# Editing a minibinder against a YlxR domain-containing protein

The target was a YlxR domain-containing protein from the Terrabacteria group: MEAPTIAQGVRPRRQPQRTCIACRAEQGKRELIRLVRTPEGRVRVDPSGKANGRGAYVHPNRECWEKALRGGTIKNALKITPAVDDIEALRAFGLALPAKEGDSV

The starting design was a helical minibinder of 76 residues: SLFELVKKIMDRYMDRARRVIGEKHPKKFEGLKNLYEKSIERARTEKDDEKLIKILINFIKNFLDAYEYYVKLEKQ

The two are predicted to dock like this:
């Protein structure tokens, strides 16, 4: 429910928490990539996090990305069966993500 | 040829990414390099010009989406 508000001047930012739909761990929203269901019923990556529509969040690594694309994970999170072309685009985007094995930060 | 033009364009994106994030975030750059390599492999064997242009457009979109996310993390 938390939204960015600055109506009463500067307030301390706390990063909203979101759950990765692939591994179910909570993470600060900036640490996740947002998938959006647009009002037109399409599903795409939303790197800015500001696109209009229902959102779901995934860790930016190939393991979580591939897991999110399997089964009904996106369907359950976004309440829509993504178009085949949208799934293919999401899979192609996943190629740009690092492998998870990098534990150093 | 059209493929050589497509490759030249994709190489320019990779050059920018190498300069901006390559040394600081090698694993993120490796991801972009993986996207590049897969895209080039598909483009090299594609004989239909329209499909070849689509491969380039998809590469640019996916590259810029990932790049924008990676650069956003740098501005914390």

The binder met the site with its second and third helices. Helix 2 lay against target L95 and A96, while helix 3 ran across target A92 and F93 toward P47, L32, I33 and P60. Much of this surface is nonpolar, with exposed backbone available for hydrogen bonds.

All structures and binding effects here were model predictions, and experiments might show something different. Each round edited the binder and compared the result with the parent sequence, the best design up to that point.

## Round 1: Position 35

The edit L to I at position 35 was predicted to impair binding severely. In helix 2, the leucine had rested against target L95 and A96; with isoleucine, no reliable bound arrangement emerged. The two side chains are the same size, but isoleucine branches next to the backbone, so shape probably mattered here.

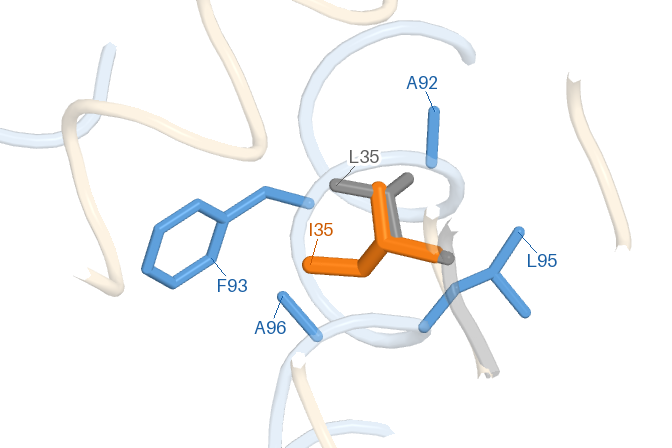
The edit L to I at position 35, overlaid on the parent's pose near target A92, F93, L95 and A96, with the old side chain gray, the new one orange and target residues blue. Here and below, any dashes link polar atoms that lie close in one sampled model; some don't hold up in repeat predictions, and the text doesn't count them.

## Round 2: Positions 68 and 69

With E to F at position 68 and Y to D at position 69, the design was predicted to bind far worse. In helix 3, E68 had leaned on target P47. Y69 had covered target L32, I33 and P60 and hydrogen-bonded to the backbone of target R30 and E31. The variant had no dependable pose. A small, charged aspartate seemed a poor match for that nonpolar patch, although either edit could have been responsible.

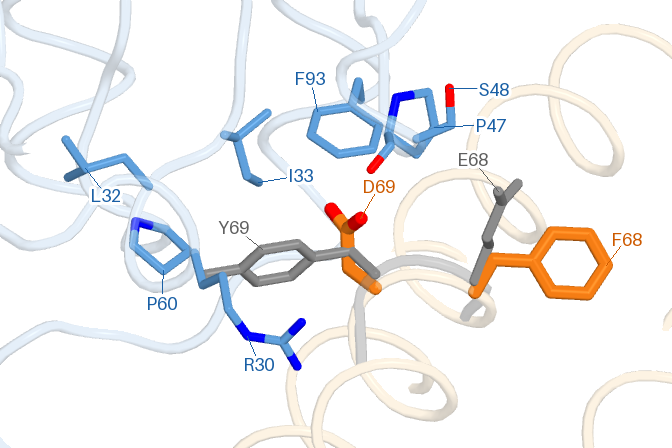
The edits E to F at position 68 and Y to D at position 69, overlaid on the parent's pose near target L32, I33, P47 and P60.

## Round 3: Positions 31, 32 and 69

Together, G to A at position 31, L to E at position 32 and Y to F at position 69 were predicted to be highly damaging. In helix 2, binder G31 had grazed target L95 through P98, and binder L32 had brushed target A96. The edits added bulk and charge beside this nonpolar stretch and removed the hydroxyl at position 69. With the binding mode now uncertain, their effects could not be separated.

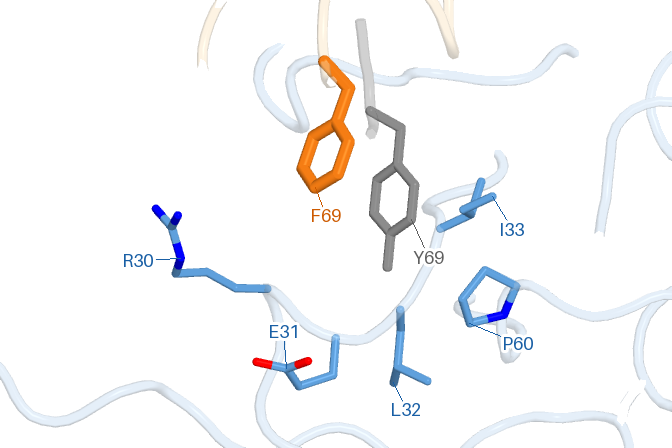
The edit Y to F at position 69, overlaid on the parent's pose near target R30, E31, L32, I33 and P60.

## Round 4: Position 35

Changing L to F at position 35 was expected to reduce affinity sharply. Leucine's fit against target L95 and A96 gave way to no convincing complex. Neither an isomer nor a larger ring had replaced it successfully, suggesting that hydrophobicity alone was not enough.

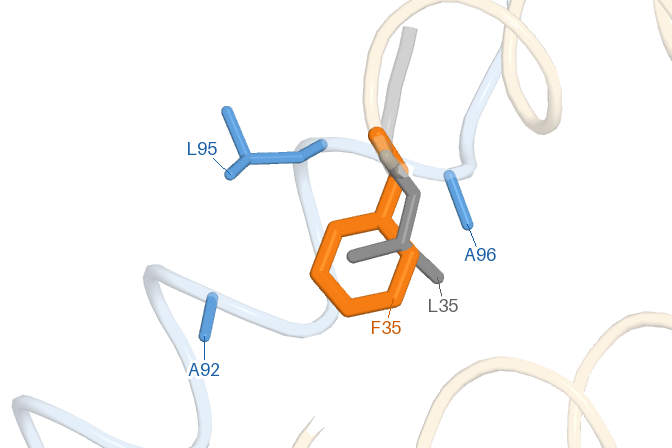
The edit L to F at position 35, overlaid on the parent's pose near target A92, L95 and A96.

## Round 5: Positions 30, 57 and 69

The combination of E to R at position 30, I to E at position 57 and Y to F at position 69 was predicted to improve binding, and it became the parent sequence. Binder positions 30 and 57, in helices 2 and 3, made no lasting target contact before or after. F69 gave up tyrosine's hydrogen bonds but kept its ring against target L32, I33 and P60. The hydroxyl thus appeared dispensable, though no single edit could be credited with the gain.

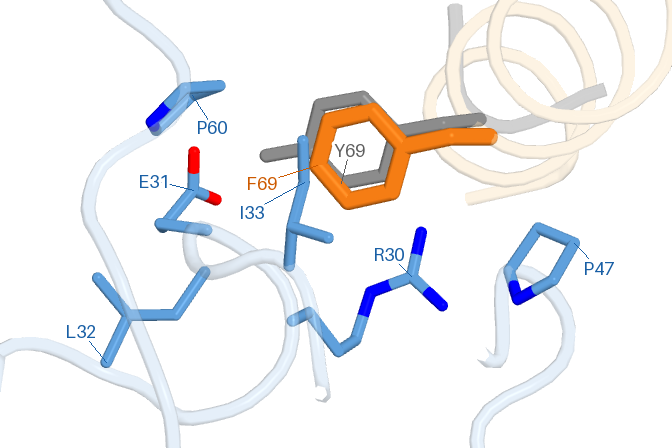
The edit Y to F at position 69, with target R30, E31, L32, I33, P47 and P60.

## Round 6: Position 58

The edit N to I at position 58 was predicted to be advantageous and was carried forward. This helix 3 asparagine had made no persistent contact, whereas isoleucine just reached target A92. A nonpolar side chain may have suited the edge of the interface, but so light a touch explained little.

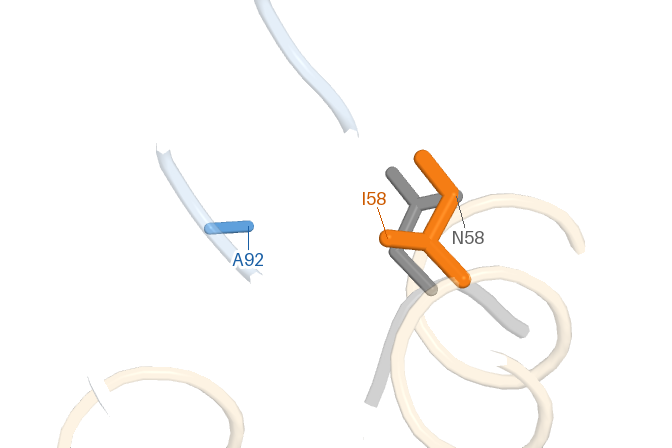
The edit N to I at position 58, with target A92.

## Round 7: Positions 31, 62 and 71

A variant carrying G to S at position 31, N to A at position 62 and V to L at position 71 was predicted to bind much worse. In helix 3, binder N62 had hydrogen-bonded to the backbone of target A89 and rested on F93, while binder V71 had no regular contact. Serine added a polar group where glycine had skimmed target L95 through L97. The variant could not be docked with confidence, and the cause remained open.

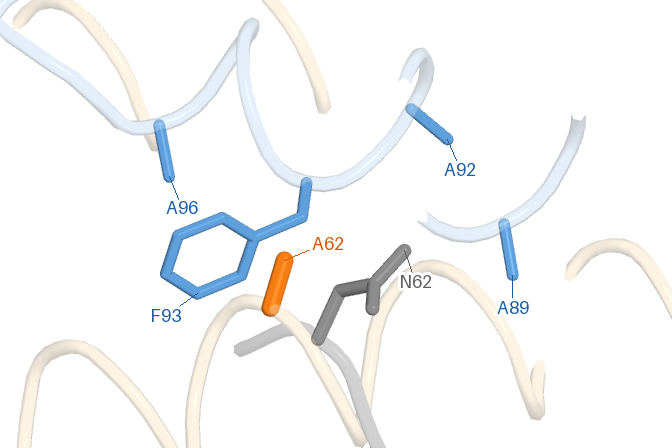
The edit N to A at position 62, overlaid on the parent's pose near target A89, A92, F93 and A96.

## Round 8: Positions 31, 32 and 58

Combining G to S at position 31, L to I at position 32 and I to L at position 58 was expected to reduce affinity greatly. All three original residues had only brushed the target, around A92 and L95 through L97, yet no reliable pose remained. The serine shared with round 7 was a suspect, but it was never tested alone.

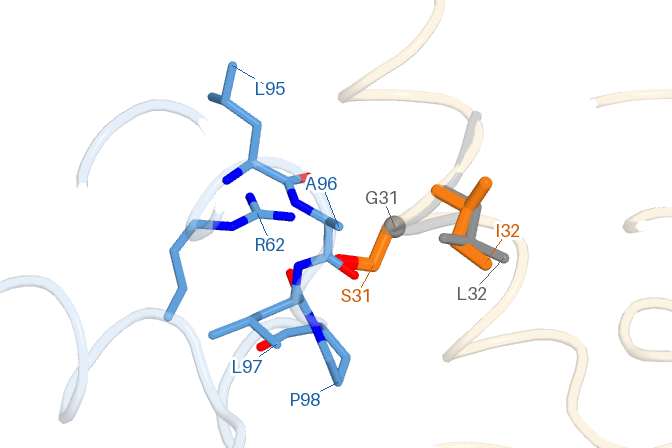
The edits G to S at position 31 and L to I at position 32, overlaid on the parent's pose near target L95, A96, L97 and P98.

## Round 9: Positions 34, 38 and 61

The edits N to M at position 34, K to S at position 38 and K to E at position 61 were predicted to impair binding heavily. In helix 2, N34 had hydrogen-bonded to the backbone of target L95, and K38 had lain against that same residue. K61, in helix 3, had lightly touched target R44 and V45. Methionine lacks asparagine's amide and serine lacks lysine's reach, so a weakened hold on target L95 may explain why no clear binding mode emerged.

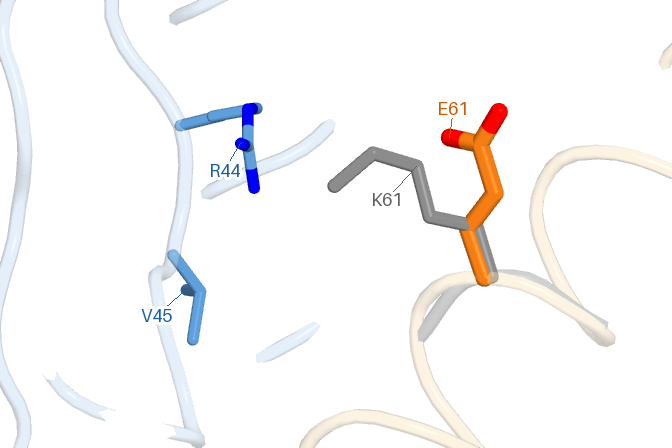
The edit K to E at position 61, overlaid on the parent's pose near target R44 and V45.

## Round 10: Position 34

On its own, N to W at position 34 was predicted to be very damaging. Tryptophan lay against target R62 and L95, but the hydrogen bond to the L95 backbone was gone. Added surface contact apparently could not replace a small, well-placed polar group.

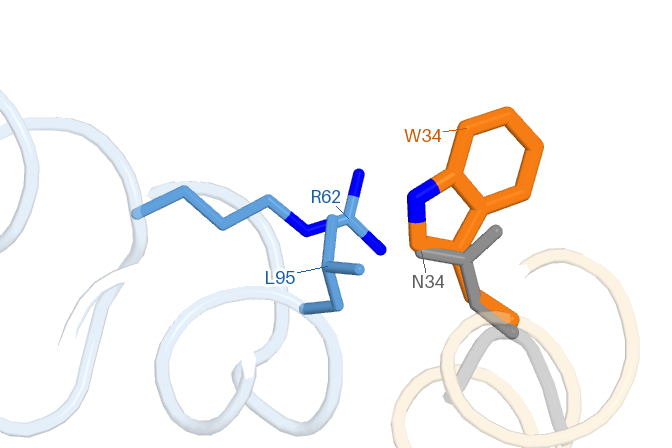
The edit N to W at position 34, with target R62 and L95.

## Round 11: Position 40

Changing I to V at position 40 was expected to enhance affinity, and the variant became the parent sequence. Neither side chain at this helix 2 position consistently touched the target, so the contacts offered no explanation. An effect on the binder's own packing was possible.

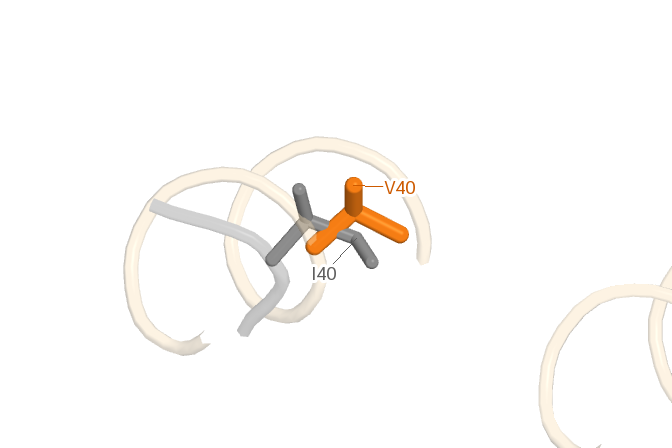
The edit I to V at position 40, with no target residue close enough to be drawn.

## Round 12: Position 31

The single edit G to A at position 31 was predicted to impair binding drastically. Glycine had sat just within reach of target L95, A96 and L97, and with alanine the complex became uncertain. The added methyl group may have disturbed the close approach of helix 2, at least in this parent sequence.

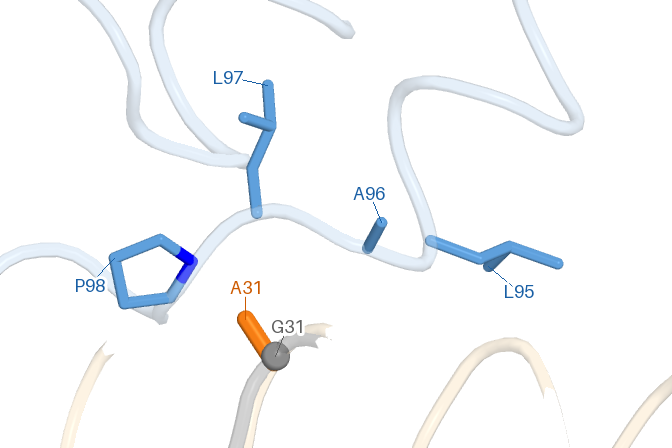
The edit G to A at position 31, with target L95, A96, L97 and P98.

## Round 13: Positions 28, 34 and 69

With K to F at position 28, N to K at position 34 and F to L at position 69, the design was predicted to bind far worse. F28, in helix 2, gained only a faint touch on target A96. K34 lost the bond to target L95 and brought a positive charge near target R62, a likely repulsion. L69 kept target I33 but no longer covered L32 or P60.

The changes spread further. Binder L35 shifted from target L95 toward A92, binder A66 left target F93, and binder Y70 lost its hydrogen bond to the backbone of target A96. Both helices seemed less well seated.

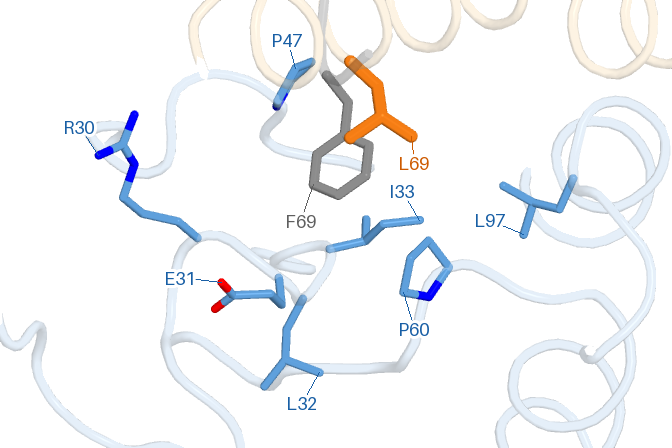
The edit F to L at position 69, with target residues including L32, I33, P47 and P60.

## Round 14: Positions 31 and 58

Pairing G to Q at position 31 with I to V at position 58 was expected to reduce affinity steeply. Binder I58 had no stable contact in this parent sequence, while G31 still skirted target L95 through L97. No trustworthy pose was found. Crowding by the long, polar glutamine was plausible, although valine could have contributed.

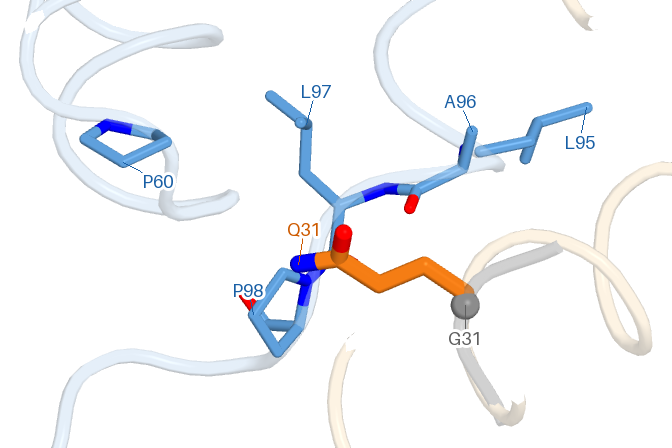
The edit G to Q at position 31, overlaid on the parent's pose near target P60 and L95 through P98.

## Round 15: Positions 62 and 72

The pair N to A at position 62 and K to R at position 72 was predicted to improve binding, and both edits were kept. Alanine gave up the hydrogen bond to target A89 but settled against target A92 and F93, a nonpolar match. Late in helix 3, arginine kept lysine's bond to the backbone of target P47, added one to the backbone of target R30 and lay against target S48. Its broad guanidinium group is well suited to such bridging.

Elsewhere, binder L35 reached target A92, binder I58 met target E88, and binder K54 formed a salt bridge with target D85. The fit seemed closer overall, though the credit could not be divided between the edits.

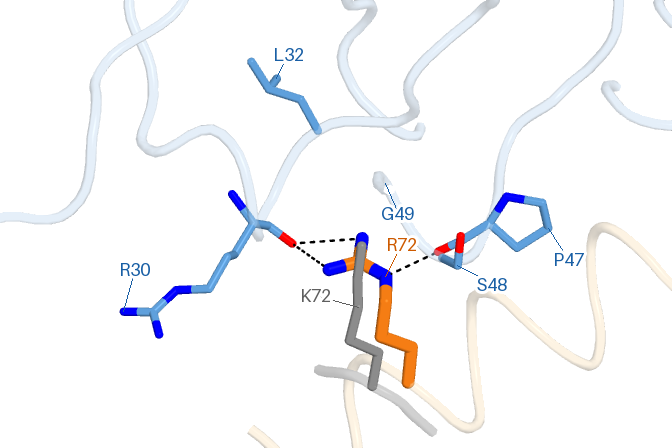
The edit K to R at position 72, with target R30, L32, P47, S48 and G49.

## Round 16: Positions 30, 58 and 65

Together, R to S at position 30, I to Y at position 58 and D to I at position 65 were predicted to impair binding. S30 newly grazed target S104. Y58 extended the contact with target E88 to A89 and D85, hydrogen-bonding to the latter. In helix 3, however, I65 kept target V45 and F93 while losing aspartate's contact with P47 and its salt bridge to R44.

Binder R42 gained a salt bridge with target E88, but binder F69 slipped off target L32. The new contacts apparently did not repay the losses around position 65.

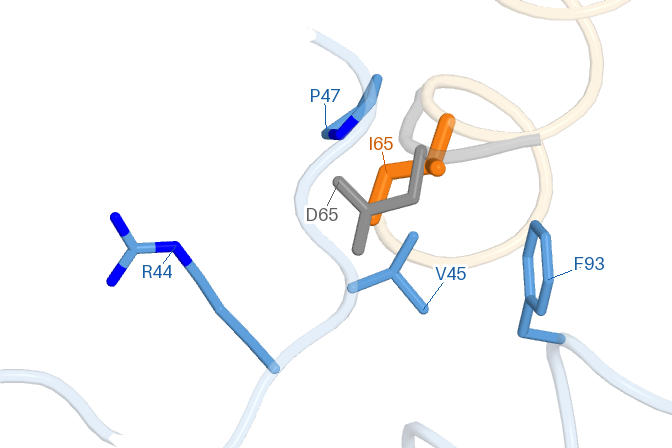
The edit D to I at position 65, with target R44, V45, P47 and F93.

## Round 17: Positions 31, 61 and 75

The edits G to A at position 31, K to Q at position 61 and K to A at position 75 were predicted to be tolerated, with essentially no change, so the parent sequence stayed. A31 now nestled against target A96, L97 and P98. Q61 rested on target R44, whereas lysine had touched target A89 and sat near the like-charged target R42. Position 75, late in helix 3, held no target contact either way. The contrast with round 12 suggested that room for alanine depended on the rest of the binder.

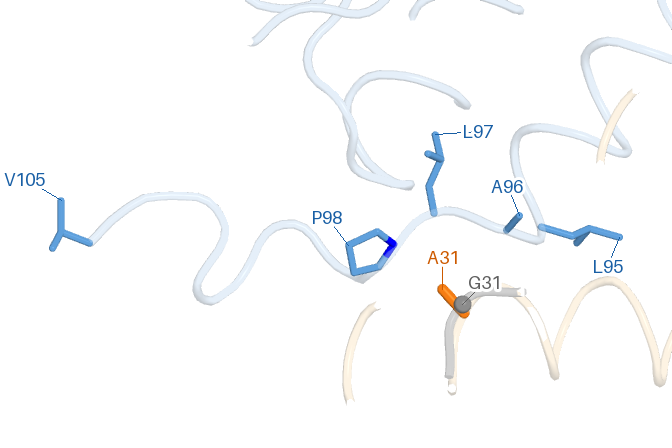
The edit G to A at position 31, with target L95, A96, L97, P98 and V105.

## What the predictions favored

The best design came from round 15 and carried the edits of rounds 5, 6, 11 and 15: SLFELVKKIMDRYMDRARRVIGEKHPKKFRGLKNLYEKSVERARTEKDDEKLIKILEIFIKAFLDAYEFYVRLEKQ

It was predicted to bind far better than the starting design, with a confidently modelled interface.

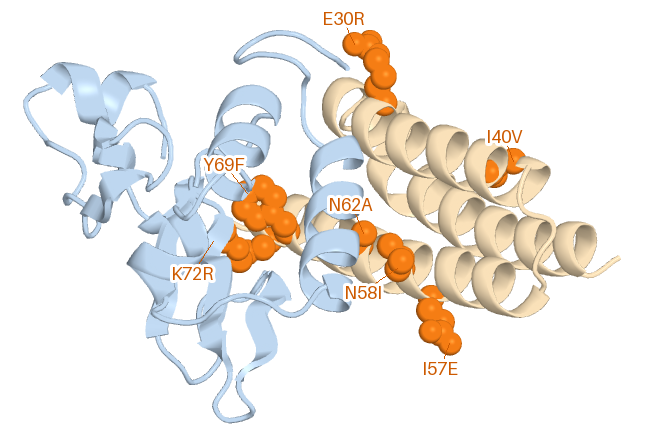
The whole final complex, with the target pale blue, the binder pale orange and side chains that differ from the start as orange spheres.

On binder helix 2, the predictions favored leucine at position 35 against target A92, L95 and A96, and asparagine at position 34 to bond with the L95 backbone. Glycine was the safest choice at position 31, where alanine was tolerated in only one setting.

On binder helix 3, the favored design placed small alanines at positions 62 and 66 over target F93 and an aromatic ring at position 69 over target L32, I33 and P60. Isoleucine suited position 58, at the edge. Around this nonpolar center, binder Y70 and R72 bonded to target backbone, while binder D65 and K54 paired with target R44 and D85.

The predictions argued against reshaping binder L35, replacing N34 or putting polar side chains at position 31. Less directly, since these edits came in combinations, they also argued against losing the ring at position 69 or the negative charge at position 65.